Side-chain edits in a minibinder against a bacterial OB-fold protein

The target was a bacterial OB-fold domain-containing protein, possibly a single domain of it: MNRISPTLAASMLVTGLTTFASAATAQYIGPSSSATYKSIDEVTKNPVEDMPVVLEGYLIRKVGKEKYIFSDGKKEIRVEIDQKHFPATAISEKTRVQIRGEVEKDFMESPEIDVDQLVVMN

The starting design was an 88-residue minibinder: QTELELLELAALLGVGNFWDWNRRNGISDEQAYEFMRRQAGEEAGLAYLLVARIFRERGLEKAPRKERKAQLIEARARARREEAEAAQ

Computed backbone of the complex, before any changes:
């Protein structure tokens, strides 16, 4: 049994009431047609499967075959990046990058990002 | 509970990905429903069953995960259009 994401289900259900002040509106759980997450904080507060995301920051650590920890300087999130998306230039924990992808949400798990584009920034 | 509300809840809870995990681990839809109902309430259990039904009825149970994701996106979009039309 995995735990519910502390931001998602816990915020919506932890009070035992339908008063979710921090969740904006309790009945709207879908994205707008043009919404794109621009920060890790936005993703973790209201993760919605397959919503597009664009972030700038650092791949601070590799934690699996294609899994990394990405930081925007304030928060961290696990990302998956297929090797084919890496540029020829080596990327280290000090290389500033932009990633584009979509939110991956699993039941009772913290969200991740499936990265489909990785660009080195200066 | 409308179809749209359940599909939006499924996206919020990651039901599509949970379905994938359950199939790999031999967990039946009935077991997964009961688990979700106990953990996140009746609506979560119903959202799971709706997603499982969509996959079964559209022949997606052995389809690539990316195709199942695309079909859930389409189902939510269709449900949104239907609710918008009904509200006119």
């Amino acid at each position: 049994m995995n735990r519910i994401s502390p931001t998602l289900a816990a915020s919506m259900l932890v009070t035992g009431l339908t008063t979710f002040a921090s969740a904006a509106t309790a009945q709207y759980i879908g994205p707008s047609s043009s919404a794109t997450y621009k920060s890790i904080d936005e993703v973790t507060k209201n993760p919605v499967e397959d919503m597009p995301v664009v972030l700038e920051g650092y791949l601070i650590r590799k934690v699996g075959k294609e899994k990394y920890i990405f930081s925007d300087g304030k928060k961290e999130i696990r990302v998956e990046i297929d090797q084919k998306h890496f540029p020829a230039t080596a990327i280290s924990e000090k290389t500033r990058v932009q990633i584009r992808g979509e939110v991956e949400k699993d039941f009772m798990e913290s969200p991740e990002i499936d990265v489909d584009q990785l660009v080195v920034m200066n | 509970q409308t179809e749209l509300e359940l599909l939006e809840l499924a996206a919020l809870l990651g039901v599509g990905n949970f379905w994938d995990w359950n199939r790999r681990n031999g967990i039946s839809d009935e077991q997964a429903y009961e688990f979700m109902r106990r953990q996140a309430g009746e609506e979560a259990g119903l959202a799971y069953l709706l997603v499982a039904r969509i996959f079964r009825e559209r022949g997606l149970e052995k389809a690539p995960r990316k195709e199942r994701k695309a079909q859930l996106i389409e189902a939510r979009a269709r449900a949104r259009r239907e609710e918008a039309e009904a509200a006119q």

The site consisted mainly of two target loops and their adjoining strands. One stretch carried Val48, Glu49 and Asp50. The other ran from Glu104 to Glu109, placing hydrophobic Phe107 and Met108 among mostly acidic neighbours. All structures and changes in binding described here were computed, not measured. Each mutant was compared with the parent, meaning the best design up to that point.

1. One would expect the p.Ala11Pro mutant to bind the target more tightly than the starting design. In binder helix 1, Ala11 had formed a backbone hydrogen bond with target Glu49. Proline kept that bond and laid its ring against target Val48 and Glu49, while a shift in pose brought binder Leu12 against Val48. The added packing probably outweighed the loss of binder Lys69's salt bridge to Glu49. This mutant became the parent.

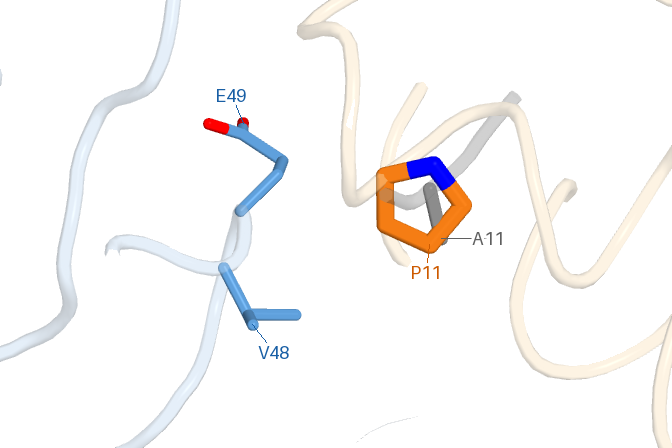
The p.Ala11Pro edit, with the old side chain in gray, the new one in orange, and target Val48 and Glu49 in blue. Only one of the repeated predictions is pictured each time, with dashes for its possible hydrogen bonds; the text counts only contacts that most of the models share.

2. In the presence of p.Ile73Arg, predicted binding appeared enhanced. Ile73, in binder helix 5, had only grazed target Asp50, whereas arginine lay against it and formed a salt bridge. A polar partner presumably suited this carboxylate better than a hydrocarbon did. The pose also moved, with binder Lys69 trading Asp50 for target Glu49 and Glu104. The edit was carried forward.

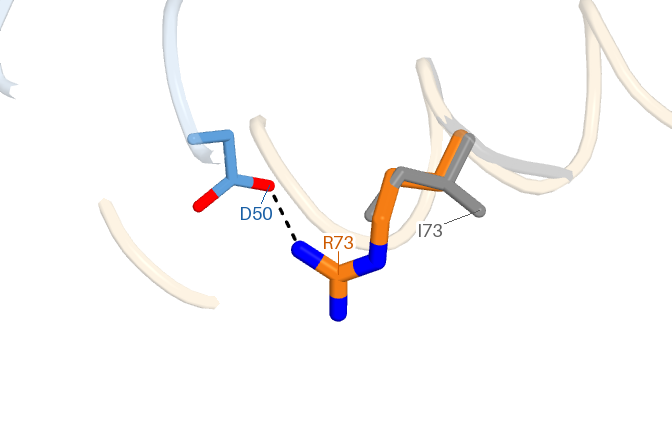
The p.Ile73Arg edit beside target Asp50.

3. By prediction, p.Ala40Phe appeared to compromise binding severely. Ala40, in binder helix 3, had rested against target Phe107, and the mutant could not be placed reliably on the target. A phenyl ring in place of so small a side chain probably took up the room that Phe107 needed. Alanine was retained.

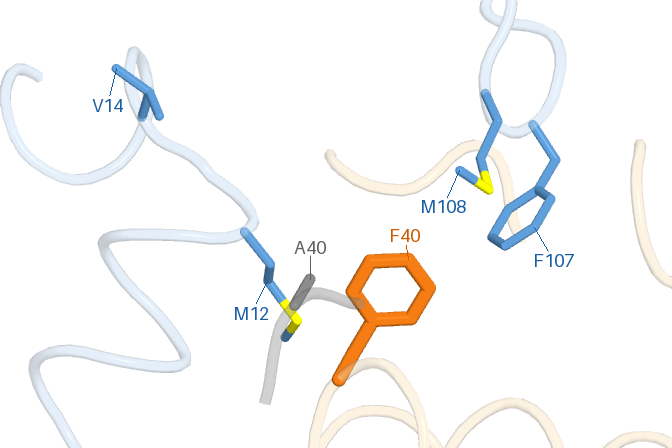
The p.Ala40Phe edit with target Met12, Val14, Phe107 and Met108.

4. The p.Leu9Trp mutant was expected to bind about as well as the parent. Leu9, in binder helix 1, had touched the target's Leu13, while tryptophan found no lasting partner. The pose shifted and the salt bridges of helix 5 rearranged. The leucine contact thus seemed dispensable, and the larger ring was not adopted.

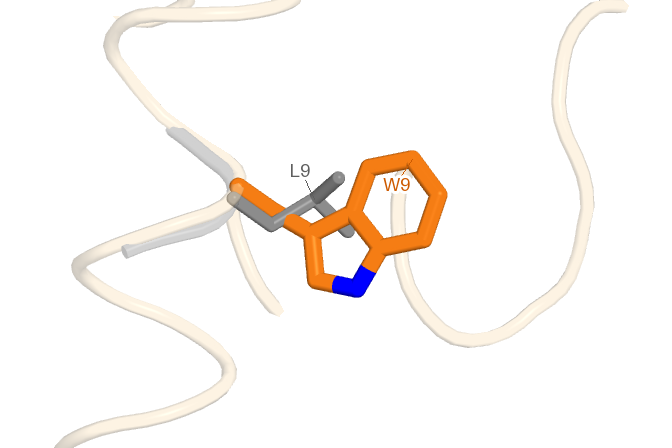
The p.Leu9Trp edit, with no target residue near enough to be drawn.

5. One would expect the p.Pro11Lys mutant to bind far more weakly than the parent. Binder Pro11 had fitted against target Val48 and Glu49, but lysine gave no dependable model of the complex. Although a positive charge might seem suited to Glu49, a long, flexible chain was apparently a poor substitute for the compact ring. Proline stayed.

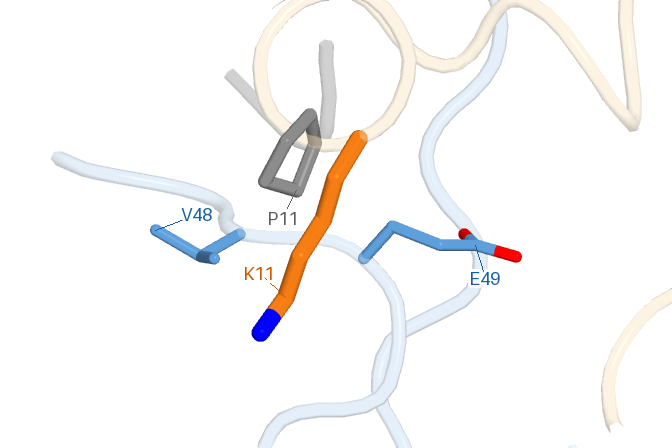
The p.Pro11Lys edit beside target Val48 and Glu49.

6. With p.Leu13Glu, modelled binding appeared greatly diminished. Leu13, in binder helix 1, had met target Phe107 through both packing and a backbone hydrogen bond. The mutant's placement was uncertain, plausibly because a carboxylate was unwelcome beside an aromatic ring and near the target's acidic Glu49 and Asp50. The edit was discarded.

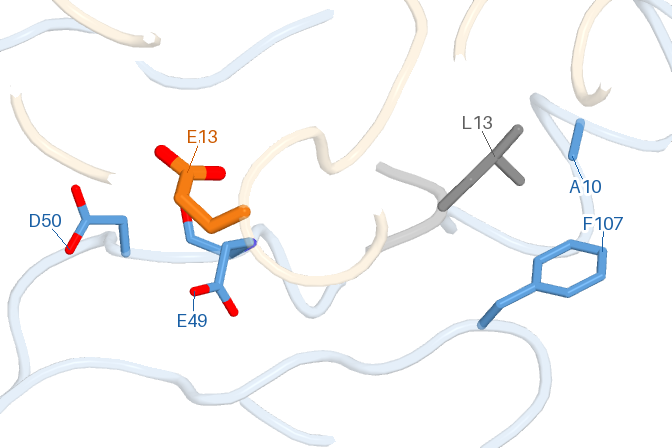
The p.Leu13Glu edit with target Ala10, Glu49, Asp50 and Phe107.

7. In the computation, p.Met36Phe appeared to impair binding sharply. Met36, in binder helix 3, had formed part of the pocket around target Phe107, and no convincing pose emerged after the edit. Phenylalanine is also hydrophobic, so the likely difficulty was shape: a rigid ring cannot bend around a neighbour as methionine can. The parent was unchanged.

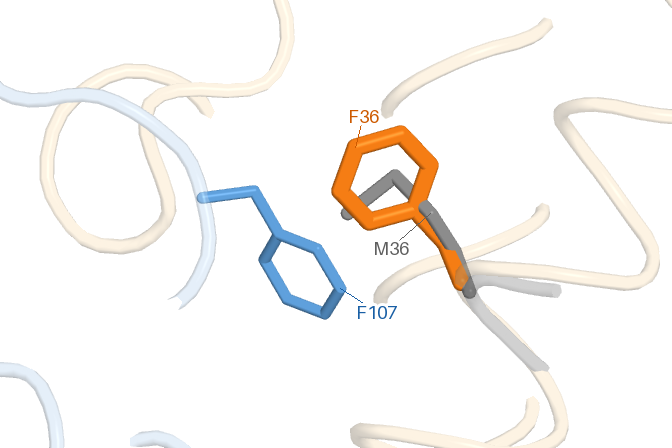
The p.Met36Phe edit beside target Phe107.

8. The p.Leu13Arg mutant was predicted to bind about as well as the parent. Arginine still lay against target Phe107, although the pose shifted and leucine's backbone hydrogen bond was lost. Its aliphatic stem probably stood in for leucine, and its positive tip, unlike glutamate's negative one, would be compatible with the acidic surroundings. Leucine was kept.

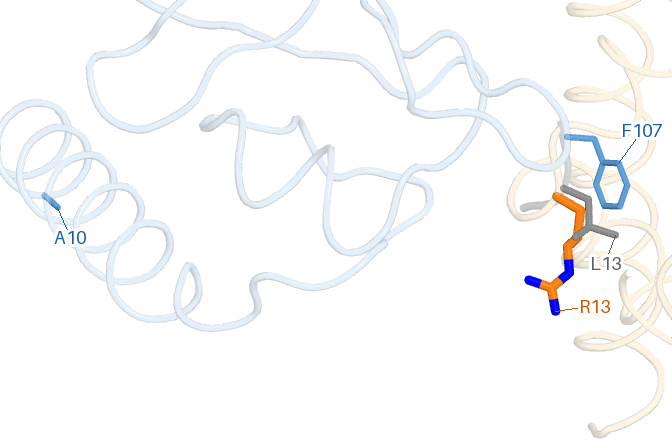
The p.Leu13Arg edit with target Ala10 and Phe107.

9. One would expect the p.Met36Gln mutant to bind much more weakly than the parent. Whereas binder Met36 had nestled against target Phe107, glutamine left the binding geometry unresolved. Glutamine resembles methionine in length but ends in a polar amide. Taken with the phenylalanine mutant, this suggested that the position needed both flexibility and hydrophobicity. Methionine remained.

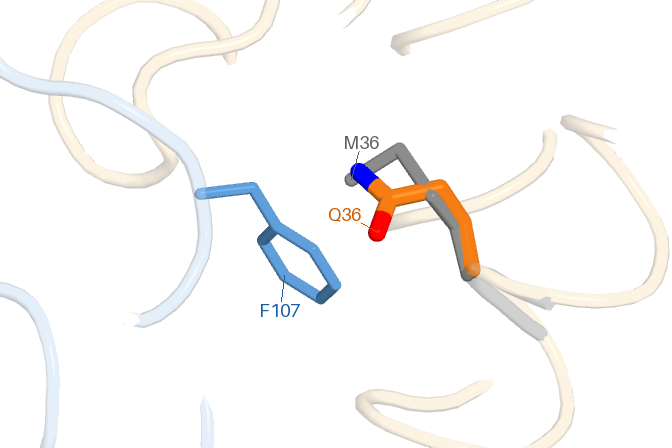
The p.Met36Gln edit beside target Phe107.

10. In the presence of p.Trp21Lys, computed binding appeared stronger. Trp21, in binder helix 2, had made no consistent contact with the target. Lysine formed salt bridges with target Asp106 and Glu109, and in the adjusted pose binder Lys69 regained target Asp50. Either the new charge pairing or the removal of a bulky ring could have accounted for the gain. This mutant became the parent.

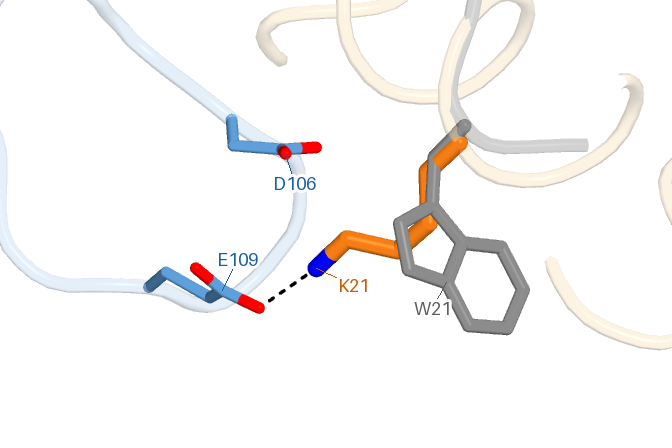
The p.Trp21Lys edit with target Asp106 and Glu109.

11. By prediction, p.Gly14Glu appeared to compromise binding heavily. Gly14, in a binder loop, had brushed target Lys105, Asp106 and Phe107. No trustworthy pose was obtained with glutamate, which probably crowded this close approach while bringing negative charge to an acidic surface. The edit was rejected.

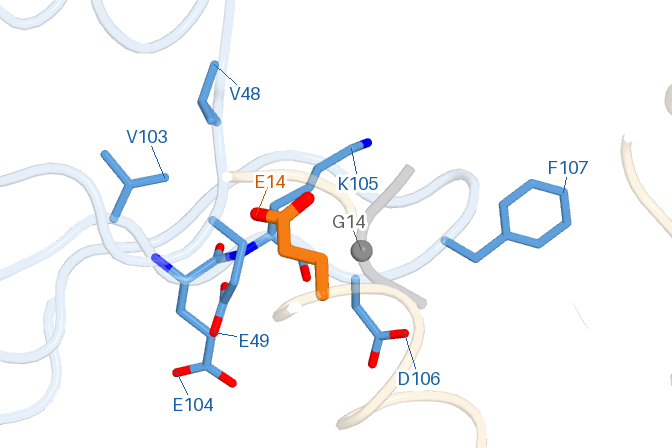
The p.Gly14Glu edit with target Val48, Glu49 and Val103 through Phe107.

12. The p.Pro11Ile mutant was expected to bind far less tightly than the parent. Proline's fit against target Val48 and Glu49 gave way to an ill-defined complex, so hydrophobicity alone seemed insufficient. Since alanine had been accommodated and lysine had not, binder position 11 appeared to need a compact residue. Proline was again retained.

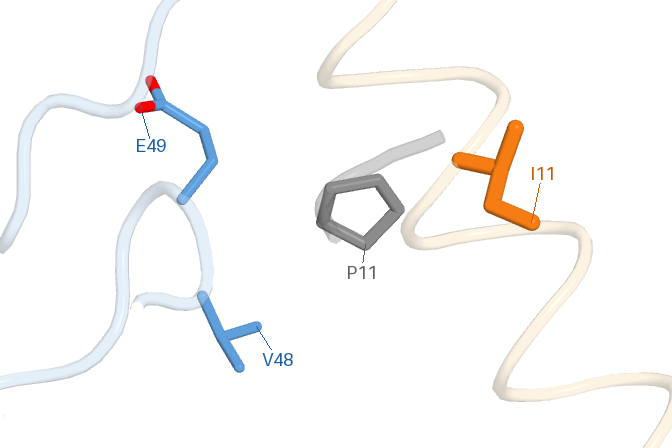
The p.Pro11Ile edit beside target Val48 and Glu49.

13. One would expect the p.Arg65Asn mutant to bind about as tightly as the parent. Arg65, in binder helix 5, had formed salt bridges with target Glu104 and Asp114, whereas the shorter asparagine held no persistent contact. Binder Lys69 picked up Glu104, which may have compensated. The edit was not carried forward.

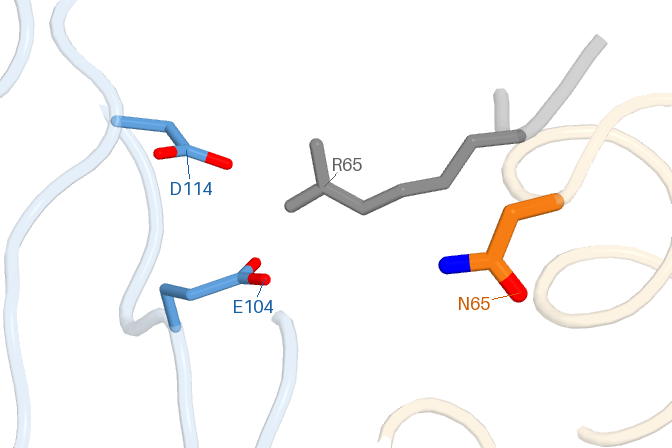
The p.Arg65Asn edit with target Glu104 and Asp114.

14. With p.Gly14His, predicted binding appeared much reduced. Histidine pressed against target Lys105 and Asp106, which glycine had only skimmed. However, the pose shifted: binder Pro11 and Leu12 left target Val48, and Pro11 lost its backbone hydrogen bond to target Glu49. As with glutamate, there seemed to be too little room for a sizeable side chain, and glycine stayed.

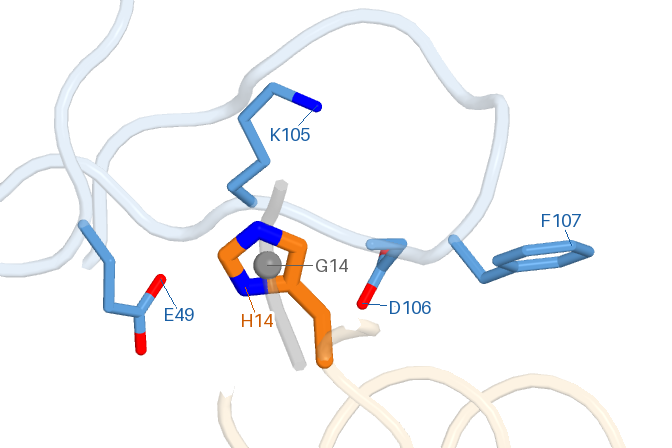
The p.Gly14His edit with target Glu49, Lys105, Asp106 and Phe107.

15. In the computation, p.Lys21Asp appeared to be neutral. Binder Lys21's salt bridges to target Asp106 and Glu109 disappeared, and the shifted pose left aspartate near the like-charged Asp106. These contacts did not explain the tolerance. The earlier gain at this position may therefore have owed more to removing tryptophan than to pairing charges. Lysine was kept.

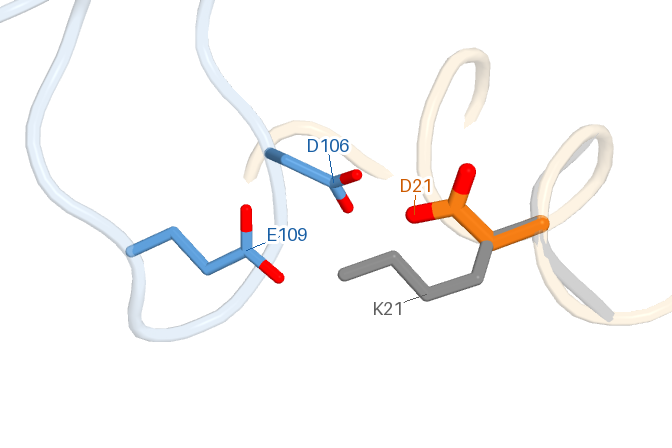
The p.Lys21Asp edit with target Asp106 and Glu109.

16. The p.Phe18Leu mutant was predicted to bind about as well as the parent. Phe18, in binder helix 2, had contacted target Phe107 and made a backbone hydrogen bond to target Asp106. In a shifted pose, leucine preserved only the Phe107 contact, suggesting that an aliphatic side chain could serve here too. The parent stood.

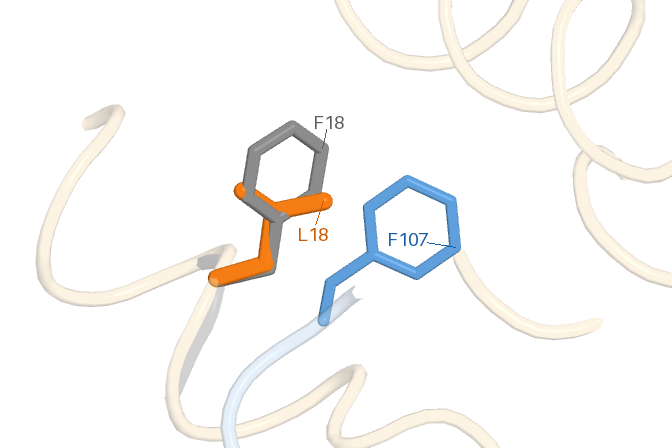
The p.Phe18Leu edit beside target Phe107.

17. One would expect the p.Phe18Tyr mutant to bind roughly as tightly as the parent. Although the pose moved, tyrosine kept both the packing against target Phe107 and the backbone hydrogen bond to target Asp106. Its hydroxyl seemed to add little, and the edit was not adopted.

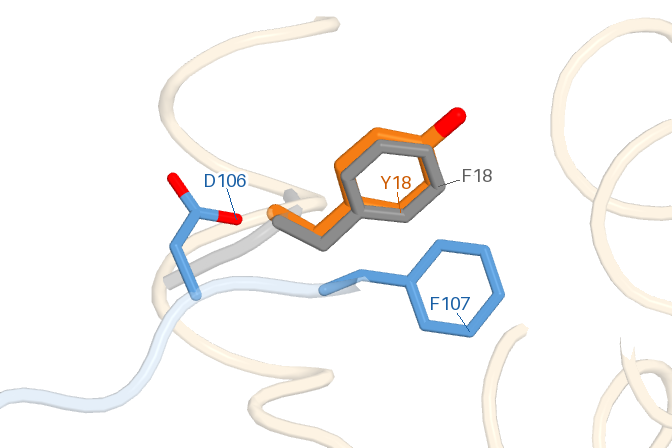
The p.Phe18Tyr edit with target Asp106 and Phe107.

18. In the presence of p.Arg73Asn, modelled binding appeared essentially unaffected. Asparagine replaced binder Arg73's packing and salt bridge at target Asp50 with a hydrogen bond. Given that arginine had improved on isoleucine, a polar partner for Asp50 seemed to matter more than a full charge. Arginine remained.

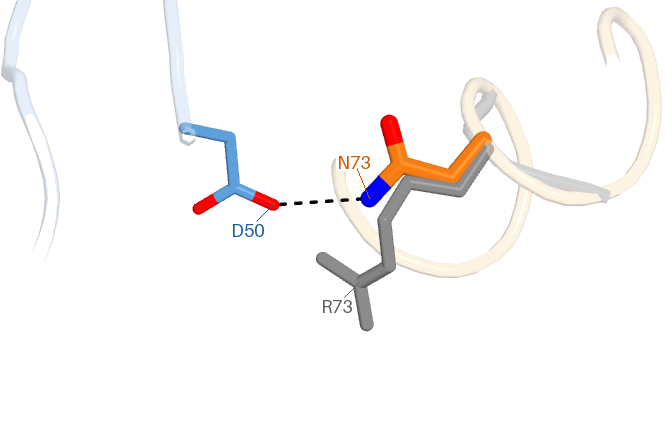
The p.Arg73Asn edit beside target Asp50.

The best design overall was p.Ala11Pro/p.Trp21Lys/p.Ile73Arg, which had a confidently modelled interface and was predicted to bind far better than the starting design: QTELELLELAPLLGVGNFWDKNRRNGISDEQAYEFMRRQAGEEAGLAYLLVARIFRERGLEKAPRKERKAQLREARARARREEAEAAQ

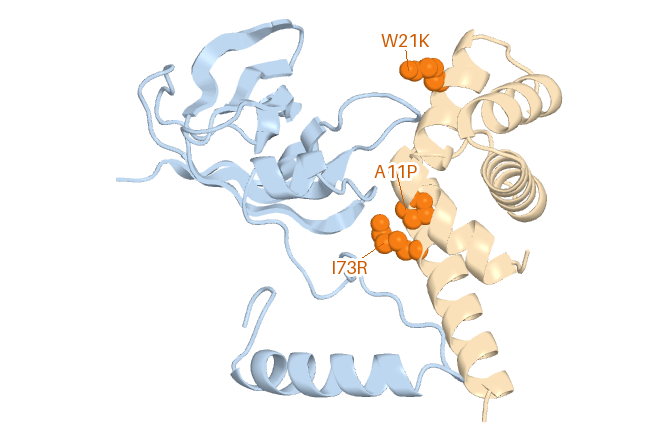
The final complex, with the target in pale blue, the binder in pale orange, and side chains that differ from the start as orange spheres.

The predictions favored a binder that surrounded target Phe107 with Leu13, Phe18, Phe35, Met36, Gln39 and Ala40. Within this pocket they preferred a small residue at position 40 and a flexible, hydrophobic one at 36, while 18 also accepted leucine or tyrosine and 13 accepted arginine. They also favored a close approach to the target loops, with compact proline at binder position 11 against target Val48 and Glu49, and glycine at binder position 14.

Facing the target's acidic residues, the predictions favored polar side chains at binder positions 21 and 73, although the salt bridges from 21, 65 and 73 each appeared dispensable when removed separately. Binder Asn17 and Lys69 supplied further polar contacts but were never varied. The choices to avoid, as computed, were long or branched side chains at binder position 11, negative charge at 13, added bulk at 14 or 40, and a rigid ring or polar amide at 36.